The target is an Hpt domain-containing protein from Micrococcaceae, possibly shown as a single domain of the full protein.

Target sequence: MPEWGPARLEPAKIRRLAEDIENPTAALNFLGDFLSMLPGRITRILDTLAERDAKRAMDATLSLKITSAMTGAVEAESYCRRIESLIRCGAFEEATETAQVLHGIVTTLMVAGPSLLLDARSDLQGFEAQPSRQEPAV
Starting binder, 94 residues: DDEDEDESEDLADLEKQVRRLLDALRAKNAAAGRSGSKGKVSKSIVELLLAYYAWENGGSFDDYEAARAALEKDEDSDDEKRAEFARLVLELLD

Every structure and every binding effect described here is a computed inference; none of it has been observed in an experiment.

What happens when the starting design, which is the first current lead, takes three mutations at once: Asp6Glu, Ser44Arg and Asp74Tyr? Asp6, in a loop of the binder, packs against the target's Arg44 and forms a salt bridge with it. The binder's Ser44, in helix 2, only grazes the target's Ile66, Ala69 and Met70, and Asp74, in helix 3, has no steady contact. Predicted affinity stays about level, so the lead is unchanged. Glu6 loses its hold on the target's Arg44, while the binder's Glu9 and Asp13 pick up contacts with that same residue. The new Arg44 of the binder packs on Ala69 but sits near Lys13 of the target, a like charge. Gains and losses may roughly cancel.

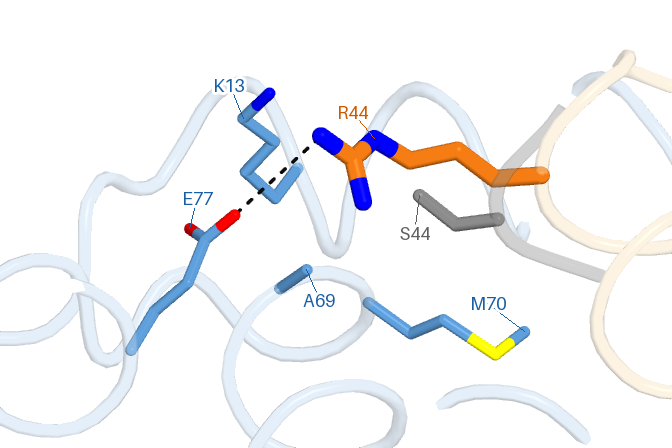
Close-up of Ser44Arg, with the old side chain gray, the new one orange, and the target's Lys13, Ala69, Met70 and Glu77 blue. In every panel, a dashed line is a polar contact in that particular model; the text goes by what most predictions agree on, which may be fewer bonds.

Can one mutation in a loop matter if the residue touches nothing? Ser60Glu tests this, since Ser60 has no steady contact with the target. The answer is a predicted gain, and Ser60Glu is carried forward. Yet Glu60 has no steady contact either. Instead the whole pose shifts, and three residues of helix 1 gain packing: Asp10 on Asp59, Leu14 on Ile66 and Leu21 on Leu17. The contacts don't show how Glu60 would cause that shift.

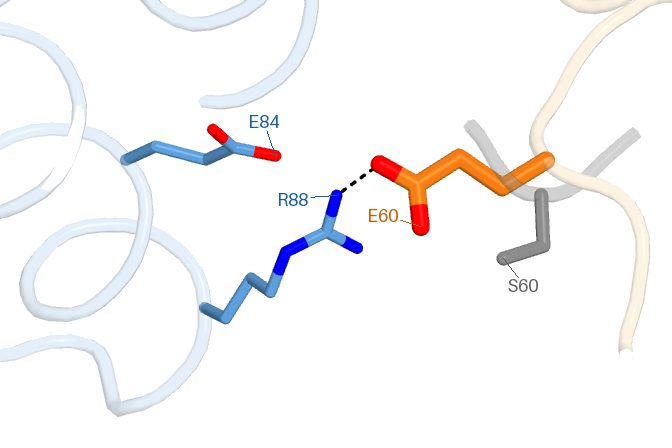
Close-up of Ser60Glu, with the old binder laid onto the new pose and the target's Glu84 and Arg88 drawn.

How much does the current lead depend on the size of Leu14? This helix 1 side chain packs on the target's Ile66, and Leu14Ala trims it to a single methyl group. Predicted affinity falls a long way, and the lead stays as it was. The model no longer places the binder with confidence, so there are no new contacts to read. Lost greasy bulk against Ile66 is the likely reason.

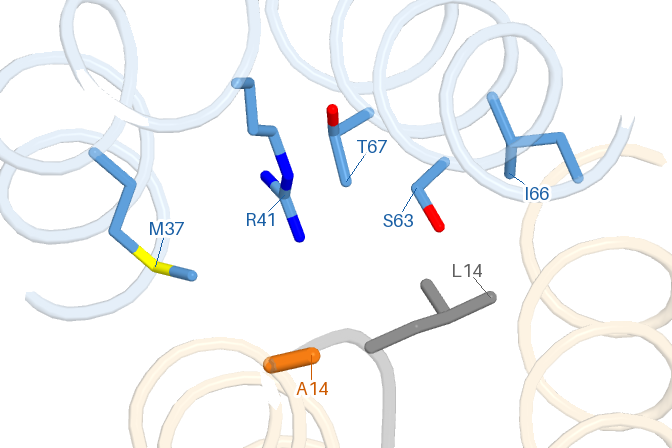
Close-up of Leu14Ala, with the target's Met37, Arg41, Ser63, Ile66 and Thr67 drawn.

What if Leu14Ala comes together with Gln17Glu and Ile45Thr? In the current lead, Gln17 of helix 1 packs on Phe30, Asp33 and Met37 and hydrogen-bonds to Arg41, while Ile45 of helix 2 packs on Leu17 and Met70. This step also brings a large predicted loss, and it is not kept. Again no dependable pose emerges. Leu14Ala alone already gives a large predicted loss, so the step says little about the other two mutations.

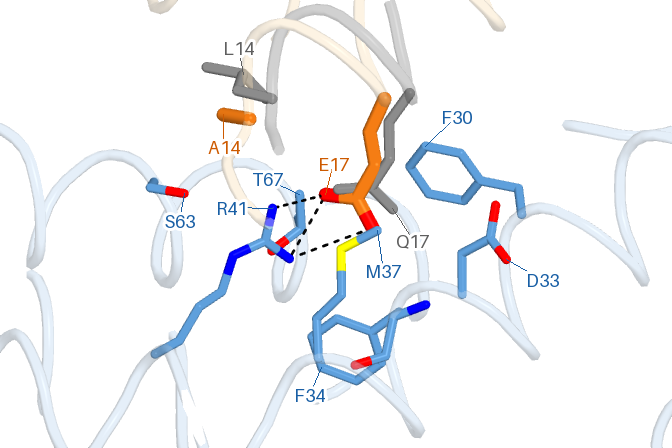
Close-up of Gln17Glu and Leu14Ala, with the target's Phe30, Asp33, Phe34, Met37, Arg41, Ser63 and Thr67 drawn.

Now consider Asp13Glu, Ile45Phe and Leu48Gln in one step. Asp13, in helix 1, packs on Met37; in helix 2, Ile45 packs on Leu17 and Met70, and Leu48 on Ile66 and Met70. Where does predicted affinity go? It rises, and all three mutations join the current lead. Glu13 keeps Met37 and adds salt bridges with Arg41 and Arg44, perhaps because its longer acid reaches them. Phe45 packs on Ile66 and Met70, while Gln48 keeps only Ile66. The three came together, so none can claim the gain.

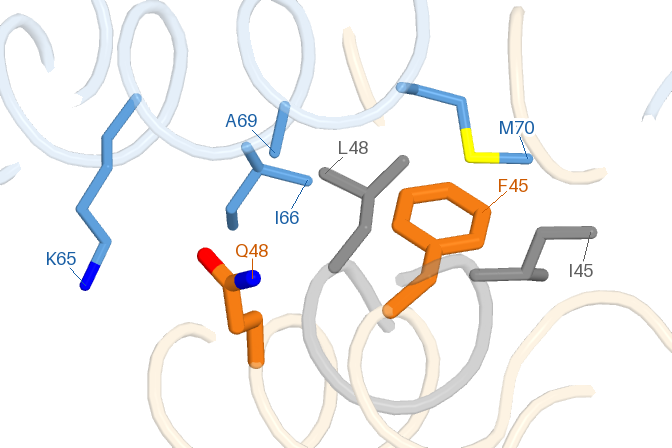
Close-up of Leu48Gln and Ile45Phe, with the old binder laid onto the new pose and the target's Lys65, Ile66, Ala69 and Met70 drawn.

Does helix 1 need its charges? Asp10Asn, Arg20Met and Leu25Gln change three of its residues. Asp10 packs on Arg44, Asp59 and Ala60, forms a salt bridge with Arg44 and hydrogen-bonds to Ser63. Arg20 packs on Asn29 and forms a salt bridge with Asp33, and Leu25 just brushes Ile21. The result is a predicted loss, and the lead stands. Asn10 keeps its packing and a hydrogen bond to Arg44, Met20 hardly reaches Asp33, and Gln25 now packs on Ile21. Two salt bridges are gone, which may account for the drop, though the step can't separate the mutations.

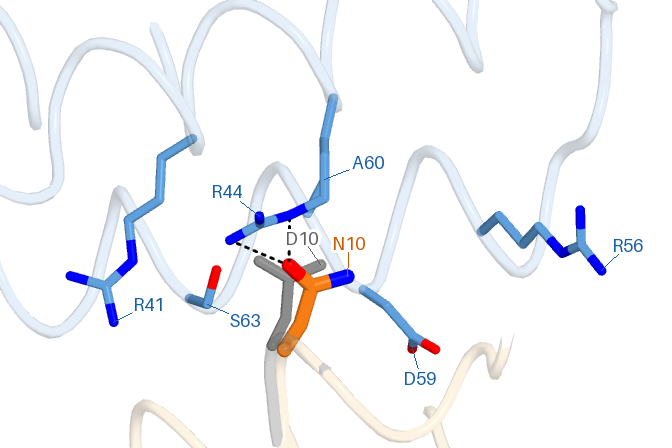
Close-up of Asp10Asn, with the target's Arg41, Arg44, Arg56, Asp59, Ala60 and Ser63 drawn.

What about swapping polar or charged residues for near relatives: Gln17His, Lys28Arg and Lys40Arg? Gln17 packs on Phe30, Asp33 and Met37 and hydrogen-bonds to Arg41. Lys28, further along helix 1, packs on Glu22, and Lys40, in a loop, is only marginally in touch with Asp20. Predicted affinity falls, and none of the three is kept. His17 holds the same packing but loses the hydrogen bond to Arg41, a plausible cause. Arg28 actually gains a hydrogen bond to the backbone of Asp20, and Arg40 changes little. Elsewhere, Leu21 no longer packs on Leu17.

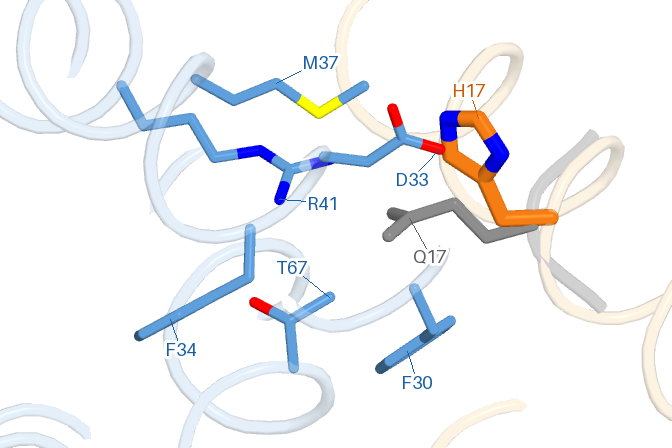
Close-up of Gln17His, with the target's Phe30, Asp33, Phe34, Met37, Arg41 and Thr67 drawn.

Would a larger greasy side chain serve better at position 21? Leu21, in helix 1, packs on the target's Leu17 and Phe30, and Leu21Phe is the only mutation in this step. It gives a predicted loss, so leucine remains in the lead. Phe21 still packs on Leu17 but trades Phe30 for Ile21. The ring may simply be too big to keep leucine's place.

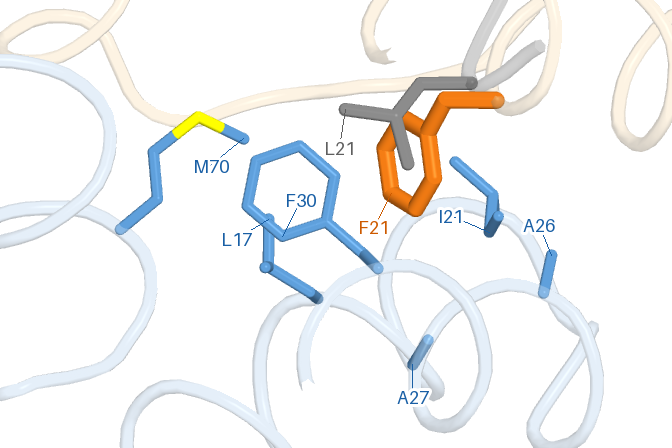
Close-up of Leu21Phe, with the target's Leu17, Ile21, Ala26, Ala27, Phe30 and Met70 drawn.

Near the end of helix 2, what do Trp55Lys and Glu56Ile do together? The binder's Trp55 packs on Met58 and Leu62 and hydrogen-bonds to Asp59. Its Glu56 forms a salt bridge with the target's Lys55, though it also lies near Asp59, a like charge. Predicted affinity drops sharply, and the lead keeps both original residues. The modelled complex loses its reliable placement, so no new contacts can be trusted. Removing the salt bridge with the target's Lys55 may contribute, but the pair can't be untangled.

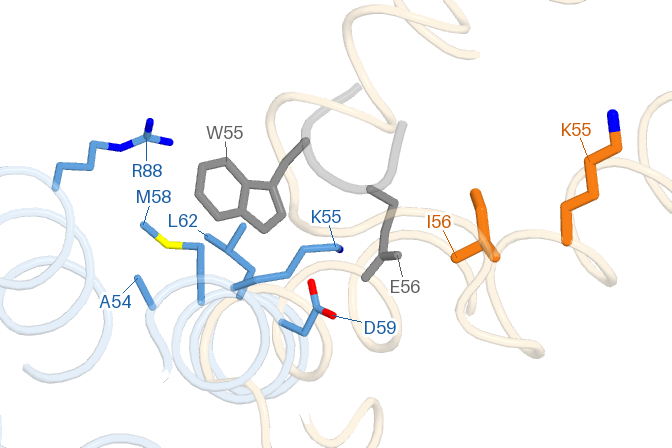
Close-up of Trp55Lys and Glu56Ile, with the variant laid onto the earlier design's pose and the target's Ala54, Lys55, Met58, Asp59, Leu62 and Arg88 drawn.

And if Trp55 becomes a small residue instead, with Glu56 left alone? Trp55Thr gives up a large aromatic ring that touches Met58, Leu62 and Asp59. Here comes a predicted gain, and threonine enters the current lead. Thr55 packs only on Leu62, but helix 1 gains contacts: a hydrogen bond from the backbone of Asp10 to Ser63, and packing of Leu11 on Asp59 and Leu14 on Ser63. There are costs too, as Glu13 loses its salt bridge with Arg41 and Phe45 its packing on Ile66 and Met70. Perhaps the smaller side chain lets helix 1 settle better.

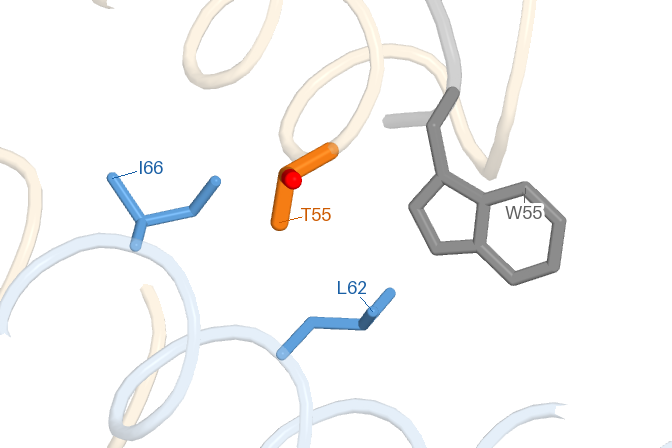
Close-up of Trp55Thr, with the old binder laid onto the new pose and the target's Leu62 and Ile66 drawn.

Can position 17 be purely greasy? Gln17Ile is tried with Tyr52Phe. Gln17 packs on Phe30 and Met37 and hydrogen-bonds to Arg41; Tyr52, in helix 2, makes only slight contact with Ile66. The prediction is a large loss, and the lead is left untouched. No trustworthy pose comes back. Isoleucine can't form a side-chain hydrogen bond to Arg41, which is a likely part of the problem, although Tyr52Phe hasn't been tested separately.

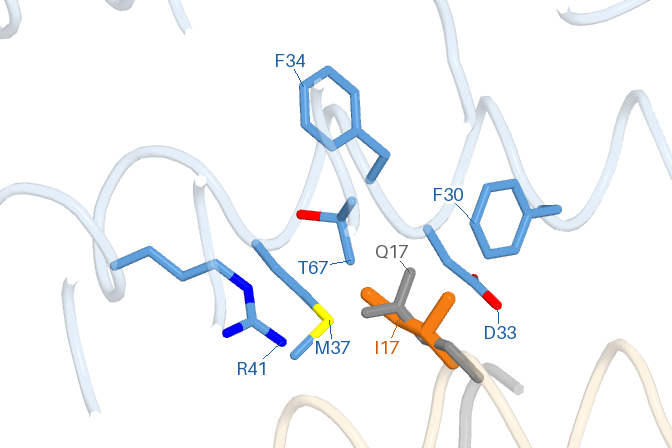
Close-up of Gln17Ile, with the target's Phe30, Asp33, Phe34, Met37, Arg41 and Thr67 drawn.

Next, Lys16Phe and Lys28Arg alter two lysines of helix 1. In the current lead Lys16 has no steady contact, while Lys28 hydrogen-bonds to the backbone of Asp20 and packs on Ile21 and Glu22. Which way does this go? Predicted affinity rises, and both mutations are carried forward. Phe16 packs on Met37, one greasy side chain against another, which probably helps. Arg28 keeps the hydrogen bond and the packing on Glu22 but not on Ile21. Glu13 regains its salt bridge with Arg41, and Gln17 packs on Asp33 again. How the gain divides between the two is unknown.

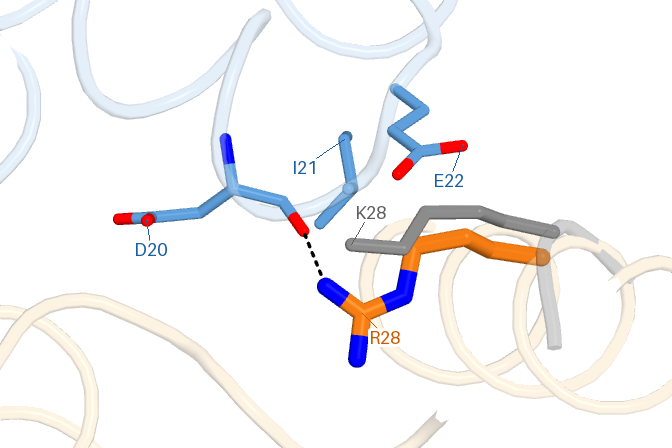
Close-up of Lys28Arg, with the target's Asp20, Ile21 and Glu22 drawn.

What do Glu9Arg and Leu14Asn do to the current lead? Glu9, early in helix 1, packs on the target's Arg44, and Leu14 packs on Ser63 and Ile66. A large predicted loss follows, and neither is adopted. The model offers no firm placement. Asparagine is a poor match for Ile66, and an arginine at position 9 would bring like charge towards Arg44; either could matter.

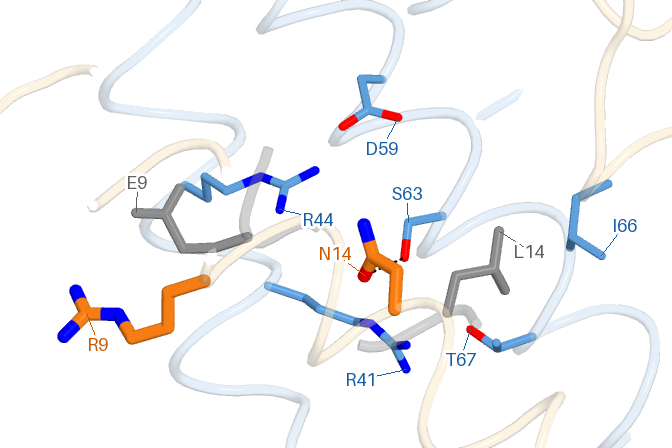
Close-up of Leu14Asn and Glu9Arg, with the target's Arg41, Arg44, Asp59, Ser63, Ile66 and Thr67 drawn.

Is the charged end of Arg28 worth keeping? Arg28Leu, a single mutation, replaces a side chain that hydrogen-bonds to the backbone of Asp20 and packs on Glu22. Predicted affinity falls steeply, and arginine stays in the lead. Confidence in the pose disappears as well. Leucine can't make that hydrogen bond or offer a positive charge to this acidic stretch, which is the likely reason.

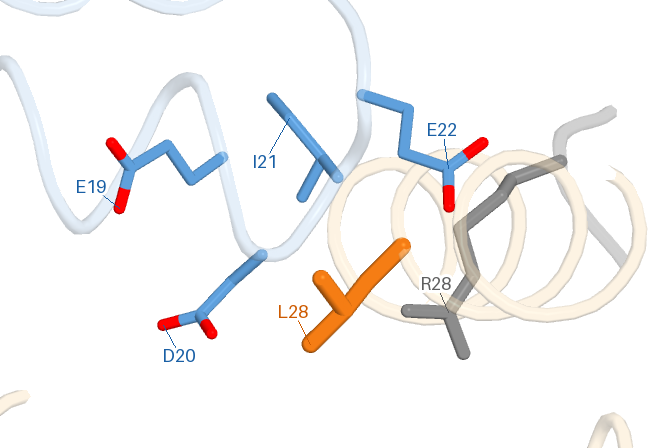
Close-up of Arg28Leu, with the variant laid onto the earlier design's pose and the target's Glu19, Asp20, Ile21 and Glu22 drawn.

Suppose Asp10Lys, Glu13Tyr and Gln48Leu arrive together. Asp10 packs on Arg44, Asp59 and Ala60, forms a salt bridge with Arg44, and hydrogen-bonds to Ser63 through its backbone. Glu13 packs on Met37 and forms a salt bridge with Arg41, and Gln48 packs on Met70. The outcome is another large predicted loss, and the lead doesn't change. Lys10 has no steady contact, Tyr13 packs on Arg44 instead, and Leu48 still packs on Met70. Ser8, in the loop before helix 1, also loses its hydrogen bond and packing with Asp59. Losing two acids that face arginines is the probable cause, shared between positions 10 and 13.

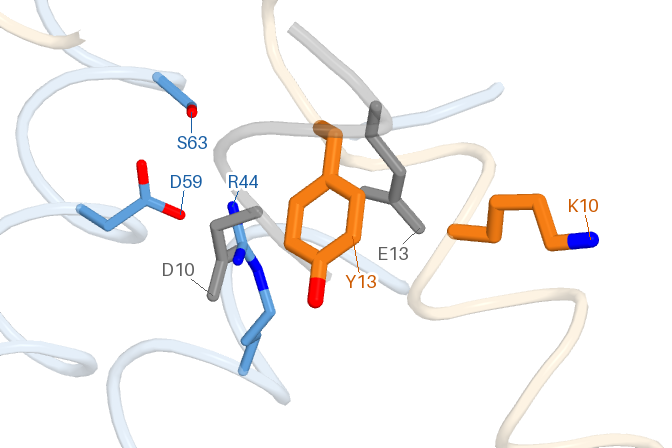
Close-up of Asp10Lys and Glu13Tyr, with the old binder laid onto the new pose and the target's Arg44, Asp59 and Ser63 drawn.

Do other residues fare differently at those two positions? Asp10His and Glu13Ala come with Ala24Tyr, where Ala24 is a small helix 1 residue packed on Ile21 and Asn23. Asp10 and Glu13 start from the contacts just described. Predicted affinity again falls far, and all three are dropped. With no pose to rely on, the contacts can't assign blame. Removing both acids is one likely factor, and the bulk of tyrosine at position 24 may be another.

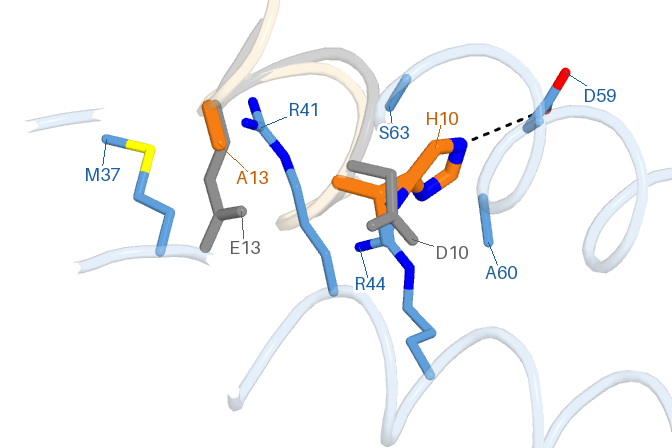
Close-up of Asp10His and Glu13Ala, with the target's Met37, Arg41, Arg44, Asp59, Ala60 and Ser63 drawn.

Does position 45 need its aromatic ring? Phe45, in helix 2, packs on Leu17, Asp20 and Ile21 in the current lead, and Phe45Lys stands alone in this step. It causes a large predicted loss, so phenylalanine stays. Lys45 has no steady contact and the pose shifts. Arg28 gains a hydrogen bond to the backbone of Glu22, but Ser8 loses its hydrogen bond to Asp59, Leu14 its packing on Ser63, and Ala24 its packing on Ile21. A charged side chain is probably a poor replacement for a ring resting on Leu17 and Ile21.

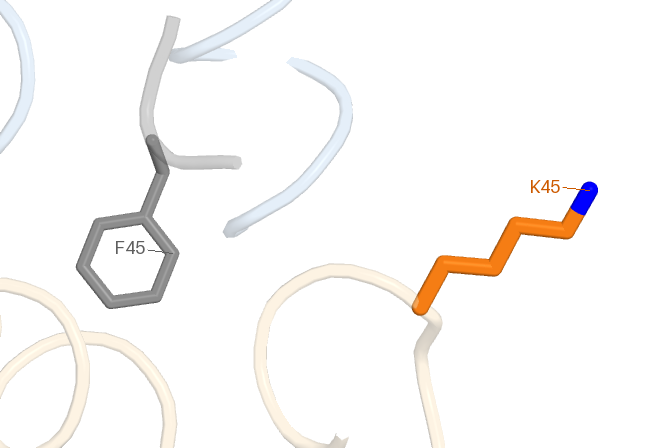
Close-up of Phe45Lys, with the old binder laid onto the new pose and no target residue close enough to be drawn.

The best design overall is therefore the lead that took on Lys16Phe and Lys28Arg, on top of Ser60Glu, Asp13Glu, Ile45Phe, Leu48Gln and Trp55Thr. Its predicted affinity is far above that of the starting design, though whether it binds at all is unknown.

Final binder: DDEDEDESEDLAELEFQVRRLLDALRARNAAAGRSGSKGKVSKSFVEQLLAYYATENGGEFDDYEAARAALEKDEDSDDEKRAEFARLVLELLD

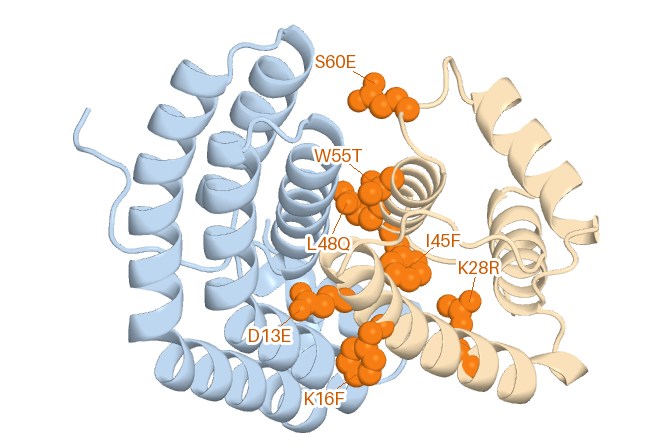
The whole final complex, with the target pale blue, the binder pale orange, and the side chains that differ from the start shown as orange spheres.

What, then, does this target want from a binder? The predictions favor a first helix with a greasy side and an acidic end. Leucine at 14, against Ser63 and Ile66, is the clearest need, since shortening it is predicted to be costly even alone. Leucine at 21 suits Leu17 and Phe30 better than phenylalanine does in the model. Phenylalanine at 16 looks useful beside Met37, though it arrived with another mutation.

Acids are favored near the target's arginines: aspartate at 10 for Arg44 and glutamate at 13 for Arg41. Every step that replaced Asp10, or took the acid from position 13, brought a predicted loss, but always in company. Glutamine at 17 follows the same pattern, with glutamate, histidine and isoleucine all appearing only in losing combinations.

At the other end of helix 1, position 28 needs a side chain that can hydrogen-bond to the backbone of Asp20. Lysine and arginine both do so, and leucine brings a large predicted loss on its own. In helix 2, position 45 favors a greasy, perhaps aromatic residue and disfavors lysine, while threonine is predicted to serve better than tryptophan at position 55. Glutamate at 60 brings a predicted gain for reasons the contacts don't reveal.

The things to avoid, on these predictions, are a shortened or polar side chain at position 14, probably positive charge facing the target's Arg44, and the assumption that a bigger side chain must raise predicted affinity.